# Side-chain swaps in an antibody Fv modelled against trigger factor

The target was the FKBP-type PPIase domain of trigger factor from Salinispora arenicola: GDFVQIDLNATVDGEEVPGGSASNLSHEVGSKQLLPGLDEAVVGLAAGASTTFTTQLVGGDHAGRDAEVSVTVRTVKEKELP

Starting Fv, numbered sequentially along each chain: VH: QVQLQQSDAELVKPGASVKISCKASGYTDDFYFIHWVKQKPEQGLEWIGYIFIATGKTKYNEKFKGKATLTADKSSSTAYMQLNSLTSEDSAVYFCKMNKGSYWGQGTTLTVSS VL: DIVMTQSQKFMSTSLGNRVSVTCKASQNVYSYVAWFQQKPGQSPKTLIYSASNRASGVPDRFTGSGSGTDFTLTINNVQSEDLAEYFCQQTYDTPLTFGGGTKLEIK

A model of the two together, with the target as the first chain:
């Protein structure tokens, strides 16, 4: 439901991936739209908090391979009140 | 600024074991990898493996499985490589390298002599 | 294992010249190649990552290019401090293999 503004960093086998850094992305928690495991990783994180998760990449030069991803939550936006 | 400080040179006998350390300073995050590299003049550079500091996950070059064991102490930001059953073929300079920012340690010279 | 081949073991040049060090991968490694400089008695220093990105503090005269299997490190306006050995490394798939090195001499 809620939207988070996040920063991502991904690595494969201990090396940075070209284009694997992104900052200030808007992500709706529960949407499952960016990366497998992202929603689970950001659940309960406060603004400014970081965590790491492993995901299998679905596209790009490393499709089908595991990546270690760092995610930092910048801000949390509540869903509009009905 | 990030620095990787390796332990001092070692002179050891065949059959012994050695544990080389690599301490990272100037970096406060645990989301990084330490790679280990062997260098002999006639063989160039060989990748040994890596350890992911945040989790302790390792991956090895098959050539070094059973020879090298990679560990880390997350609280001290120190990675370790143990080399077992040493022979003269293990005499080399060993480097650690951090993936983030591509920093290299100064190298640890290992001499295995009878 | 992906084999990285640097066909020139030695290269000689003069100050101010342009040199190109080549590296060929045995299979597609996309853009996942790094270049390192190693001076005698020193640890390697990263020059280039991801085929073309200069590492922090590396002079503009060092450039990397290529993708797929053919990669080049170009040194423009060669300086006396560029006397070193240069290694490529593929960073696409483990084991993360290095080329055999190219020694650059300044005559």
């Amino acid at each position: 439901g809620d939207f988070v503004q996040i920063d991502l960093n991904a690595t494969v086998d201990g090396e940075e991936v070209p284009g694997g850094s992104a900052s200030n992305l808007s992500h709706e928690v529960g949407s499952k739209q960016l990366l497998p495991g992202l929603d689970e990783a950001v659940v309960g994180l406060a603004a400014g908090a970081s965590t790491t998760f492993t995901t299998q990449l679905v596209g790009g030069d490393h499709a089908g391979r595991d990546a270690e991803v760092s995610v930092t939550v910048r801000t949390v936006k509540e869903k509009e009140l009905p | 600024q990030v620095q990787l400080q390796q332990s001092d040179a070692e002179l050891v006998k065949p059959g012994a074991s050695v544990k080389i350390s690599c301490k990272a300073s100037g970096y406060t995050d645990d989301f990084y990898f330490i790679h280990w590299v062997k260098q002999k003049p006639e063989q160039g550079l060989e990748w040994i493996g890596y350890i992911f500091i945040a989790t302790g996950k390792t991956k090895y070059n098959e050539k070094f499985k059973g020879k090298a064991t990679l560990t880390a102490d997350k609280s001290s930001s120190t990675a370790y490589m143990q080399l077992n059953s040493l022979t003269s073929e293990d005499s080399a300079v060993y480097f650690c390298k951090m993936n983030k920012g591509s920093y290299w340690g100064q190298g640890t010279t290992l001499t295995v002599s009878s | 294992d992906i084999v990285m081949t640097q066909s020139q073991k030695f290269m000689s040049t003069s100050l101010g010249n342009r040199v190109s060090v080549t590296c060929k991968a045995s299979q597609n490694v996309y853009s996942y190649v790094a270049w390192f400089q190693q001076k005698p008695g020193q640890s390697p220093k990263t020059l280039i990552y991801s085929a073309s990105n200069r590492a922090s503090g590396v002079p503009d005269r060092f450039t990397g290019s290529g993708s797929g299997t053919d990669f080049t490190l170009t040194i423009n306006n060669v300086q006396s401090e560029d006397l070193a050995e240069y290694f490529c490394q593929q960073t696409y798939d483990t084991p993360l293999t290095f080329g055999g090195g190219t020694k650059l001499e300044i005559k």

All structures and effects on binding were predicted by computer, not measured.

Step 1. VH K57H, in CDR-H2, was expected to hurt, and the starting Fv remained the template. Lys57 had formed a salt bridge with target Glu68, whereas the variant could not be placed reliably. Histidine, shorter and mostly uncharged, probably could not sustain that pairing.

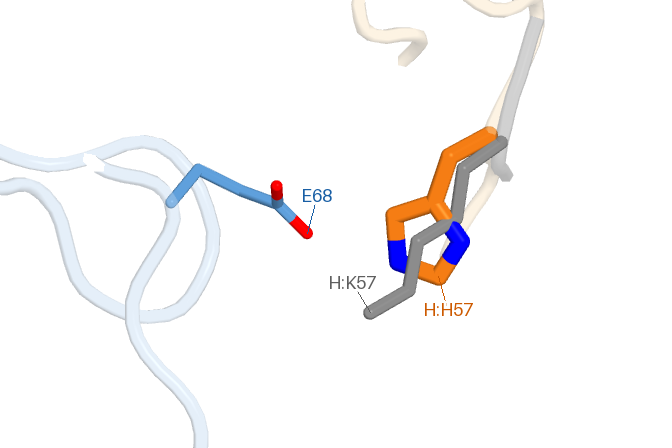
VH K57H overlaid on the template's pose near target Glu68, with the old side chain gray, the new one orange and target residues blue. Each close-up shows one of several predicted models, with close polar atoms joined by dashes; the discussion ignores those that don't recur across predictions.

Step 2. VL D93Y, in CDR-L3, was expected to help and was carried forward. Asp93 had paired with target Arg65 but lay close to the like charge of target Asp13. Tyrosine rested against Arg65 without that repulsion, a relief that apparently outweighed losing the salt bridge. Elsewhere, VH Phe52 lost contact with target Thr52.

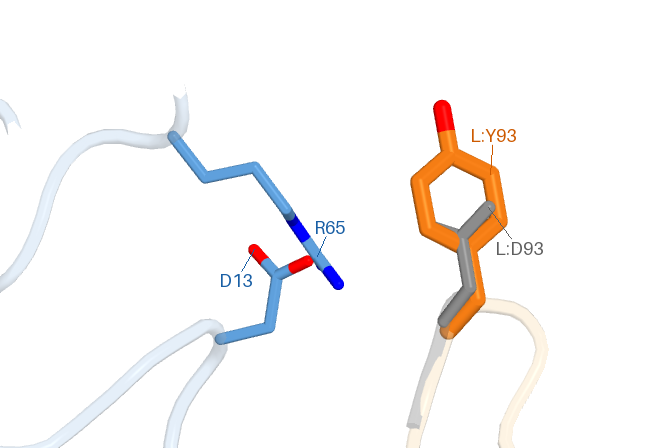
VL D93Y with target Asp13 and Arg65.

Step 3. Together, VH Y50H, VH K100A and VL Y32L were expected to hurt badly. VH Tyr50 (CDR-H2) had hydrogen-bonded to target Asp13 and covered Gly14, while VH Lys100 (CDR-H3) grazed target Asn9 and Glu16. VL Tyr32 (CDR-L1) had lain against target Pro18, Asp61 and His62, hydrogen-bonding to Asp61. No dependable binding mode emerged, and the swaps' effects could not be separated.

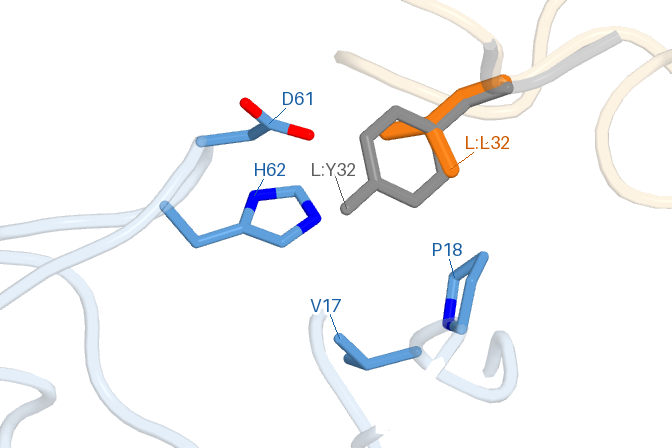
VL Y32L overlaid on the template's pose near target Val17, Pro18, Asp61 and His62.

Step 4. VL Y32V, Y92L and L96Y were jointly expected to hurt severely. In CDR-L3, Tyr92 had contacted target His62 and hydrogen-bonded to the Asp61 backbone and, through its own backbone, to Arg65. Leu96 had touched target Glu15. Removing two tyrosines from the Asp61 loop while adding bulk near Glu15 offered several possible causes, but the variant's placement was too uncertain to distinguish them.

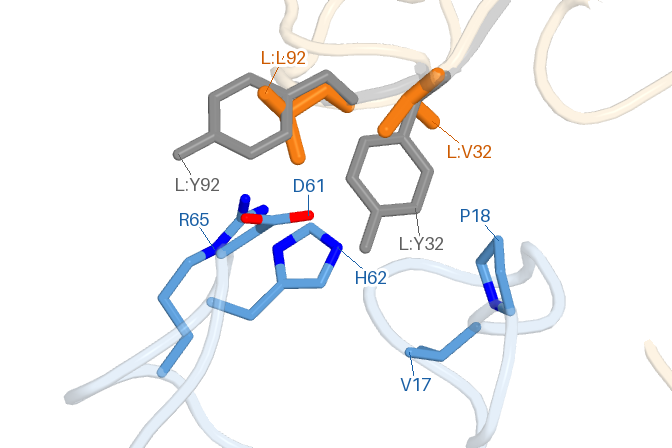
VL Y32V and Y92L overlaid on the template's pose near target Val17, Pro18, Asp61, His62 and Arg65.

Step 5. The combination of VH F33I, VH Y50K and VL Y32R was expected to hurt greatly. VH Phe33 (CDR-H1) had spanned target Thr11, Gly14 and Glu68. The complex became poorly defined, suggesting that positive charges offered to this acidic surface did not make up for the lost aromatic rings.

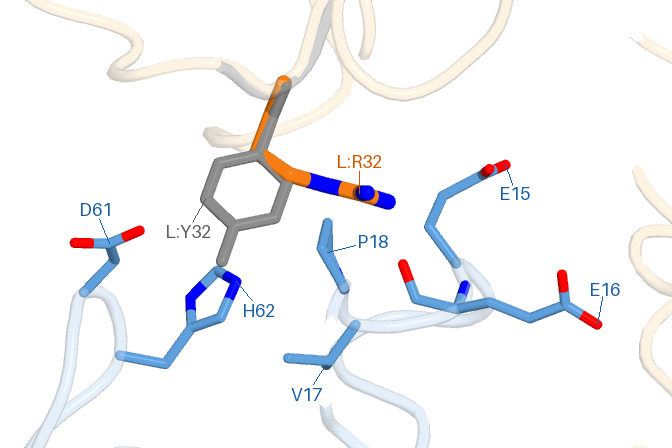
VL Y32R overlaid on the template's pose near target Glu15, Glu16, Val17, Pro18, Asp61 and His62.

Step 6. VH F31S, VH Y50R and VL S50G were expected to hurt substantially. VH Phe31 (CDR-H1) had lain across the target's strands at Thr11, Thr52, Glu68, Val69 and Ser70, whereas VL Ser50 (CDR-L2) only brushed target Pro18. No reliable arrangement was found. Serine could hardly cover the same area as phenylalanine, but the simultaneous loss of VH Tyr50 clouded the cause.

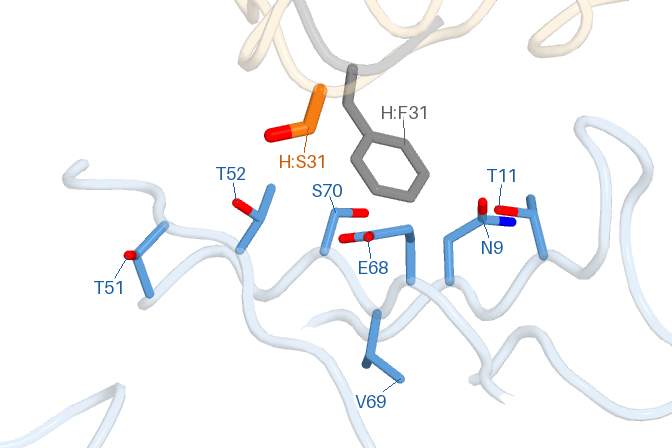
VH F31S with target Asn9, Thr11, Thr51, Thr52, Glu68, Val69 and Ser70.

Step 7. On its own, VH Y50I was expected to hurt badly. Tyrosine's contacts with target Asp13 and Gly14 gave way to an unresolved interface. Branched isoleucine offered neither a hydroxyl nor a flat ring to this loop. Losing Tyr50 might therefore have been enough to explain steps 3, 5 and 6.

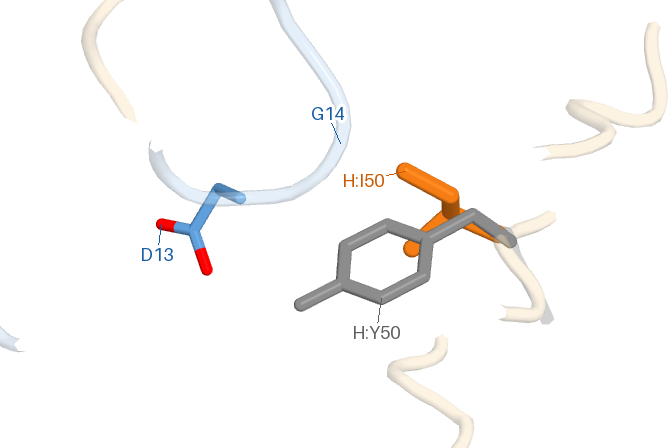
VH Y50I overlaid on the template's pose near target Asp13 and Gly14.

Step 8. VH F33D was expected to hurt severely. It replaced the ring touching target Thr11, Gly14 and Glu68 with a short acid, and the Fv could no longer be positioned with confidence. Lost contact area and the nearby target acids were plausible causes, at least in this template.

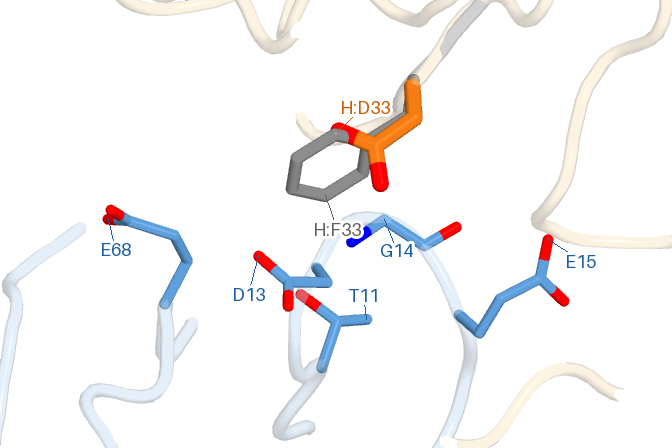
VH F33D overlaid on the template's pose near target Thr11, Asp13, Gly14, Glu15 and Glu68.

Step 9. VH A54N, VH N99Q and VL Y30N were together expected to hurt greatly. VH Asn54 (CDR-H2) grazed target Thr52, where alanine had made no steady contact, and VL Asn30 (CDR-L1) kept tyrosine's contact with target Asp61. VH Gln99 (CDR-H3) met target Gly14 and hydrogen-bonded to Glu15, replacing asparagine's faint contacts. However, the Fv shifted: VH Phe33 left target Thr11, and VH His35 lost its contact and backbone hydrogen bond with Gly14. These losses seemed to outweigh the new bond.

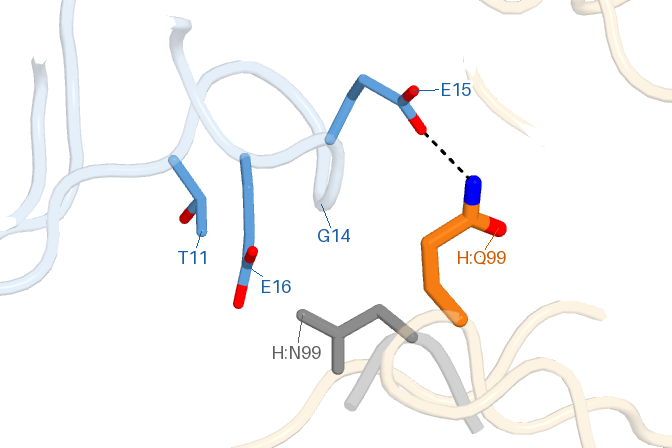
VH N99Q with target Thr11, Gly14, Glu15 and Glu16.

Step 10. VL Y32S was expected to make little difference and was not kept. Serine gave up tyrosine's contacts with target Pro18 and Asp61, including the hydrogen bond, and merely brushed His62. The contacts did not explain this tolerance, which cautioned against blaming the loss of Tyr32 for steps 3 to 5.

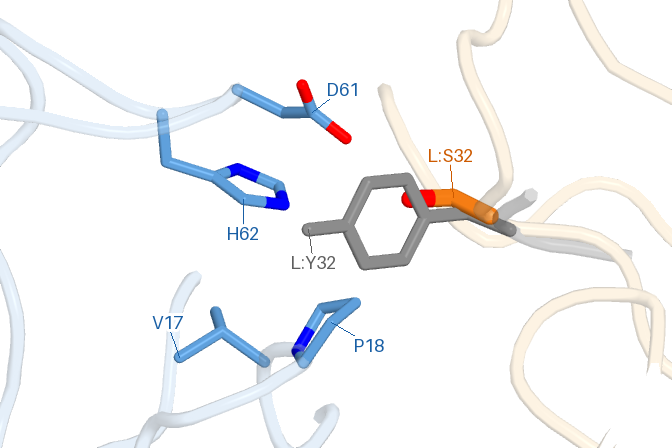
VL Y32S with target Val17, Pro18, Asp61 and His62.

Step 11. VL L96H was expected to help, and the variant became the template. Leucine had rested against target Glu15, while histidine only skimmed Asp13 and Glu15. VL Tyr92 gained contact with target Asp61, and VL Tyr93 loosened from Arg65. A polar ring may have suited the acidic surroundings better, although no new bond accounted for the gain.

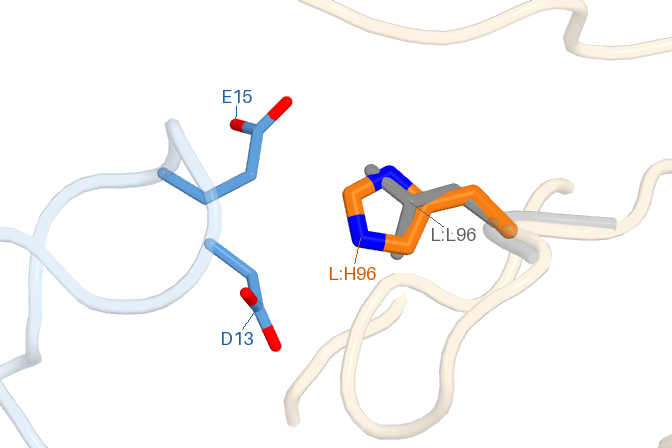
VL L96H with target Asp13 and Glu15.

Step 12. VL T91H, in CDR-L3, was expected neither to help nor to hurt, so threonine stayed. Both side chains contacted target Glu15, suggesting room for a larger polar residue but no reward for it.

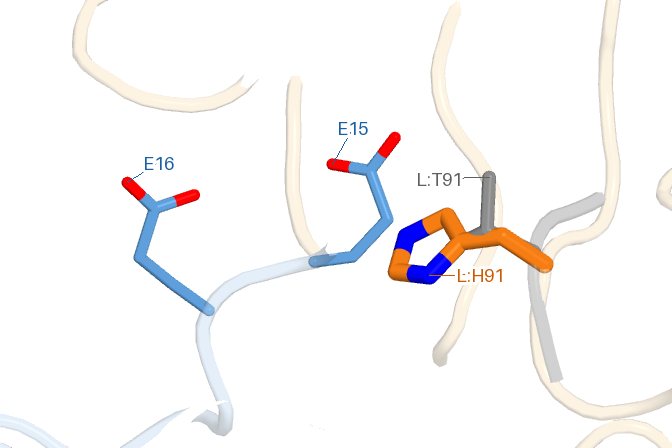
VL T91H with target Glu15 and Glu16.

Step 13. For VL Y93F, the expected effect was negligible, and tyrosine was retained. Either ring touched target Arg65 only lightly. The hydroxyl thus appeared dispensable, consistent with step 2 having worked mainly by removing a charge.

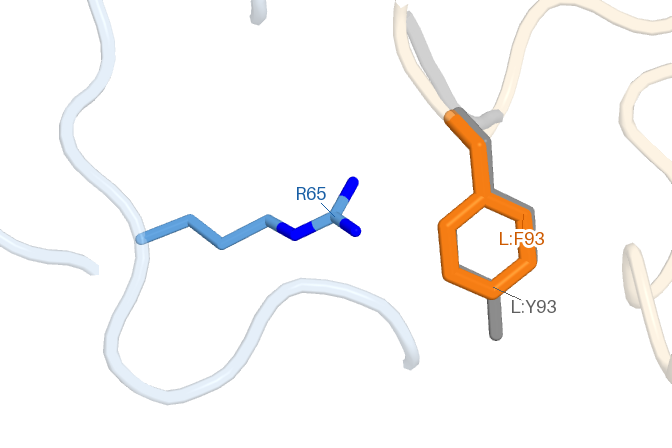
VL Y93F with target Arg65.

Step 14. VH K97E with VL Y30N and Y32L was expected to hurt badly. VH Lys97 (CDR-H3) had formed a salt bridge with target Glu15. Both VL tyrosines had contacted target Asp61, with Tyr32 now hydrogen-bonding to His62 as well. The variant had no trustworthy placement. Setting glutamate opposite Glu15 was a likely cause, though it was not tested alone.

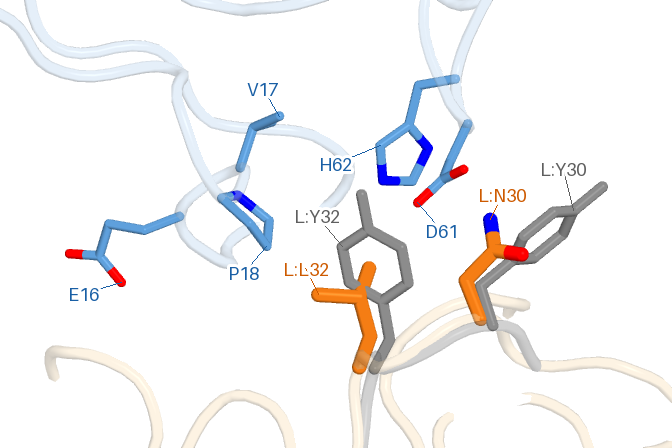
VL Y32L and Y30N overlaid on the template's pose near target Glu16, Val17, Pro18, Asp61 and His62.

Step 15. VH F33D, VH F52L and VL Y30R were together expected to help, and all entered the template. VH Asp33 kept only the contact with target Gly14. VH Leu52 (CDR-H2) still met target Glu68, and VL Arg30 still met Asp61, without a salt bridge. VH Thr55 and Lys57 settled against target Thr52 and Glu68, respectively, while VH Tyr50 lost its hydrogen bond to Asp13. Closer CDR-H2 contact may have contributed, but no swap could be credited individually. The contrast with step 8 suggested that Asp33 depended on its companion swaps or on VL His96.

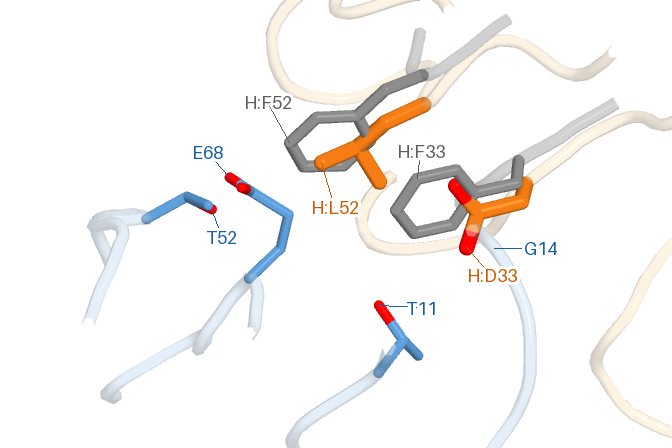
VH F33D and F52L with target Thr11, Gly14, Thr52 and Glu68.

Step 16. VH Y50E, VL R30Q and VL Y93N were expected to hurt severely. VH Tyr50 had covered target Asp13 and Gly14, VL Arg30 had touched Asp61, and VL Tyr93 had grazed Arg65. The new interface could not be modelled reliably. Trading the Tyr50 ring for an acid beside Asp13 was a plausible cause, though not an isolated one.

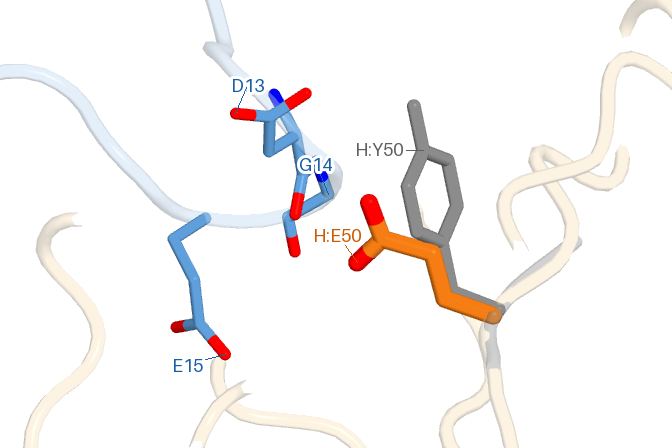
VH Y50E overlaid on the template's pose near target Asp13, Gly14 and Glu15.

Step 17. The reversion VL Y93D was expected to hurt greatly. Aspartate regained its salt bridge with target Arg65, and VL Arg30 formed one with Asp61. However, Asp93 again sat near target Asp13, and VL Tyr92 lost its close fit against Arg65. As in step 2, repulsion appeared to count for more than the ion pairs.

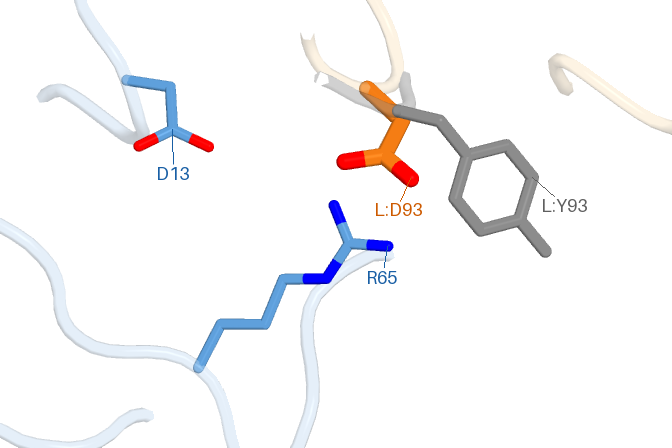
VL Y93D with target Asp13 and Arg65.

Step 18. VH K59H, VH K100R and VL H96N were collectively expected to hurt badly. VH Lys59 (CDR-H2) had formed a salt bridge with target Asp13, VH Lys100 had contacted Glu16, and VL His96 had contacted Glu15. The variant's position was uncertain. Replacing a paired lysine with histidine echoed step 1, but the other swaps could also have contributed.

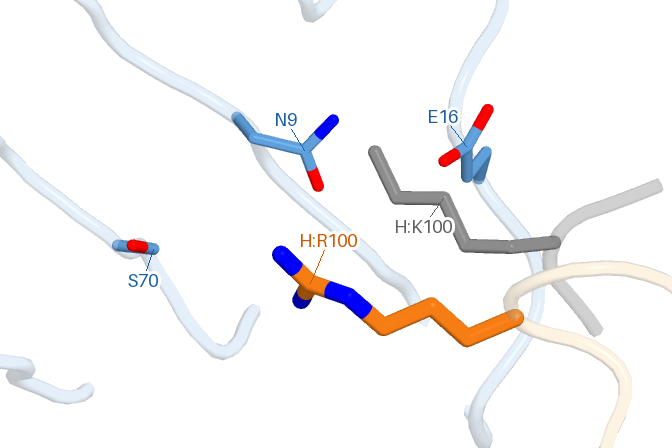
VH K100R with target Asn9, Glu16 and Ser70.

The best design came from step 15 and carried VH F33D and F52L with VL Y30R, D93Y and L96H. It was predicted to bind far better than the starting Fv, with moderate confidence in the modelled interface.

Final Fv: VH: QVQLQQSDAELVKPGASVKISCKASGYTDDFYDIHWVKQKPEQGLEWIGYILIATGKTKYNEKFKGKATLTADKSSSTAYMQLNSLTSEDSAVYFCKMNKGSYWGQGTTLTVSS VL: DIVMTQSQKFMSTSLGNRVSVTCKASQNVRSYVAWFQQKPGQSPKTLIYSASNRASGVPDRFTGSGSGTDFTLTINNVQSEDLAEYFCQQTYYTPHTFGGGTKLEIK

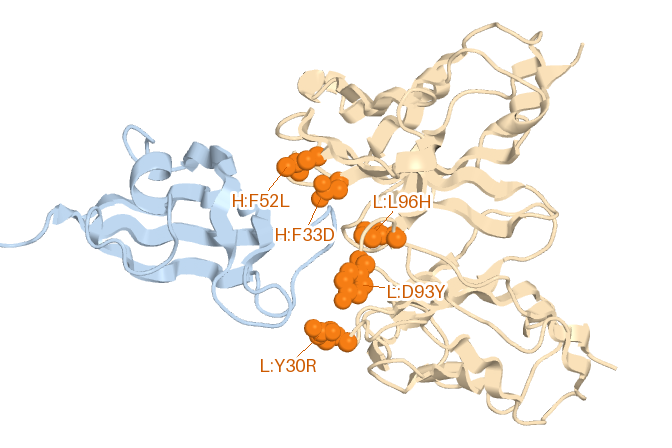
The final complex, with the target pale blue, the Fv pale orange and side chains that differ from the start as orange spheres.

Overall, the predictions favored a binder that met the target's acidic Asp13–Glu16 loop with aromatic, polar and basic side chains. VH Tyr50 covered Asp13 and Gly14, and every variant replacing it fared much worse. VH His35 hydrogen-bonded to Gly14 and Glu15, and histidine was preferred to leucine at VL 96. Lysine was favored at VH 57 opposite target Glu68 and, less certainly, at VH 59 opposite Asp13. On either side, VH Phe31 covered the target's strands and VL Tyr92 held the Asp61–Arg65 stretch, although neither was changed alone. VL 93 suited an uncharged aromatic ring, while VL 32 tolerated serine and VL 91 histidine.

The predictions argued against an acid at VL 93, probably also at VH 50 and 97, and against gaining a bond at the cost of the fit around target Gly14. Aspartate at VH 33 was favored only alongside the other retained swaps.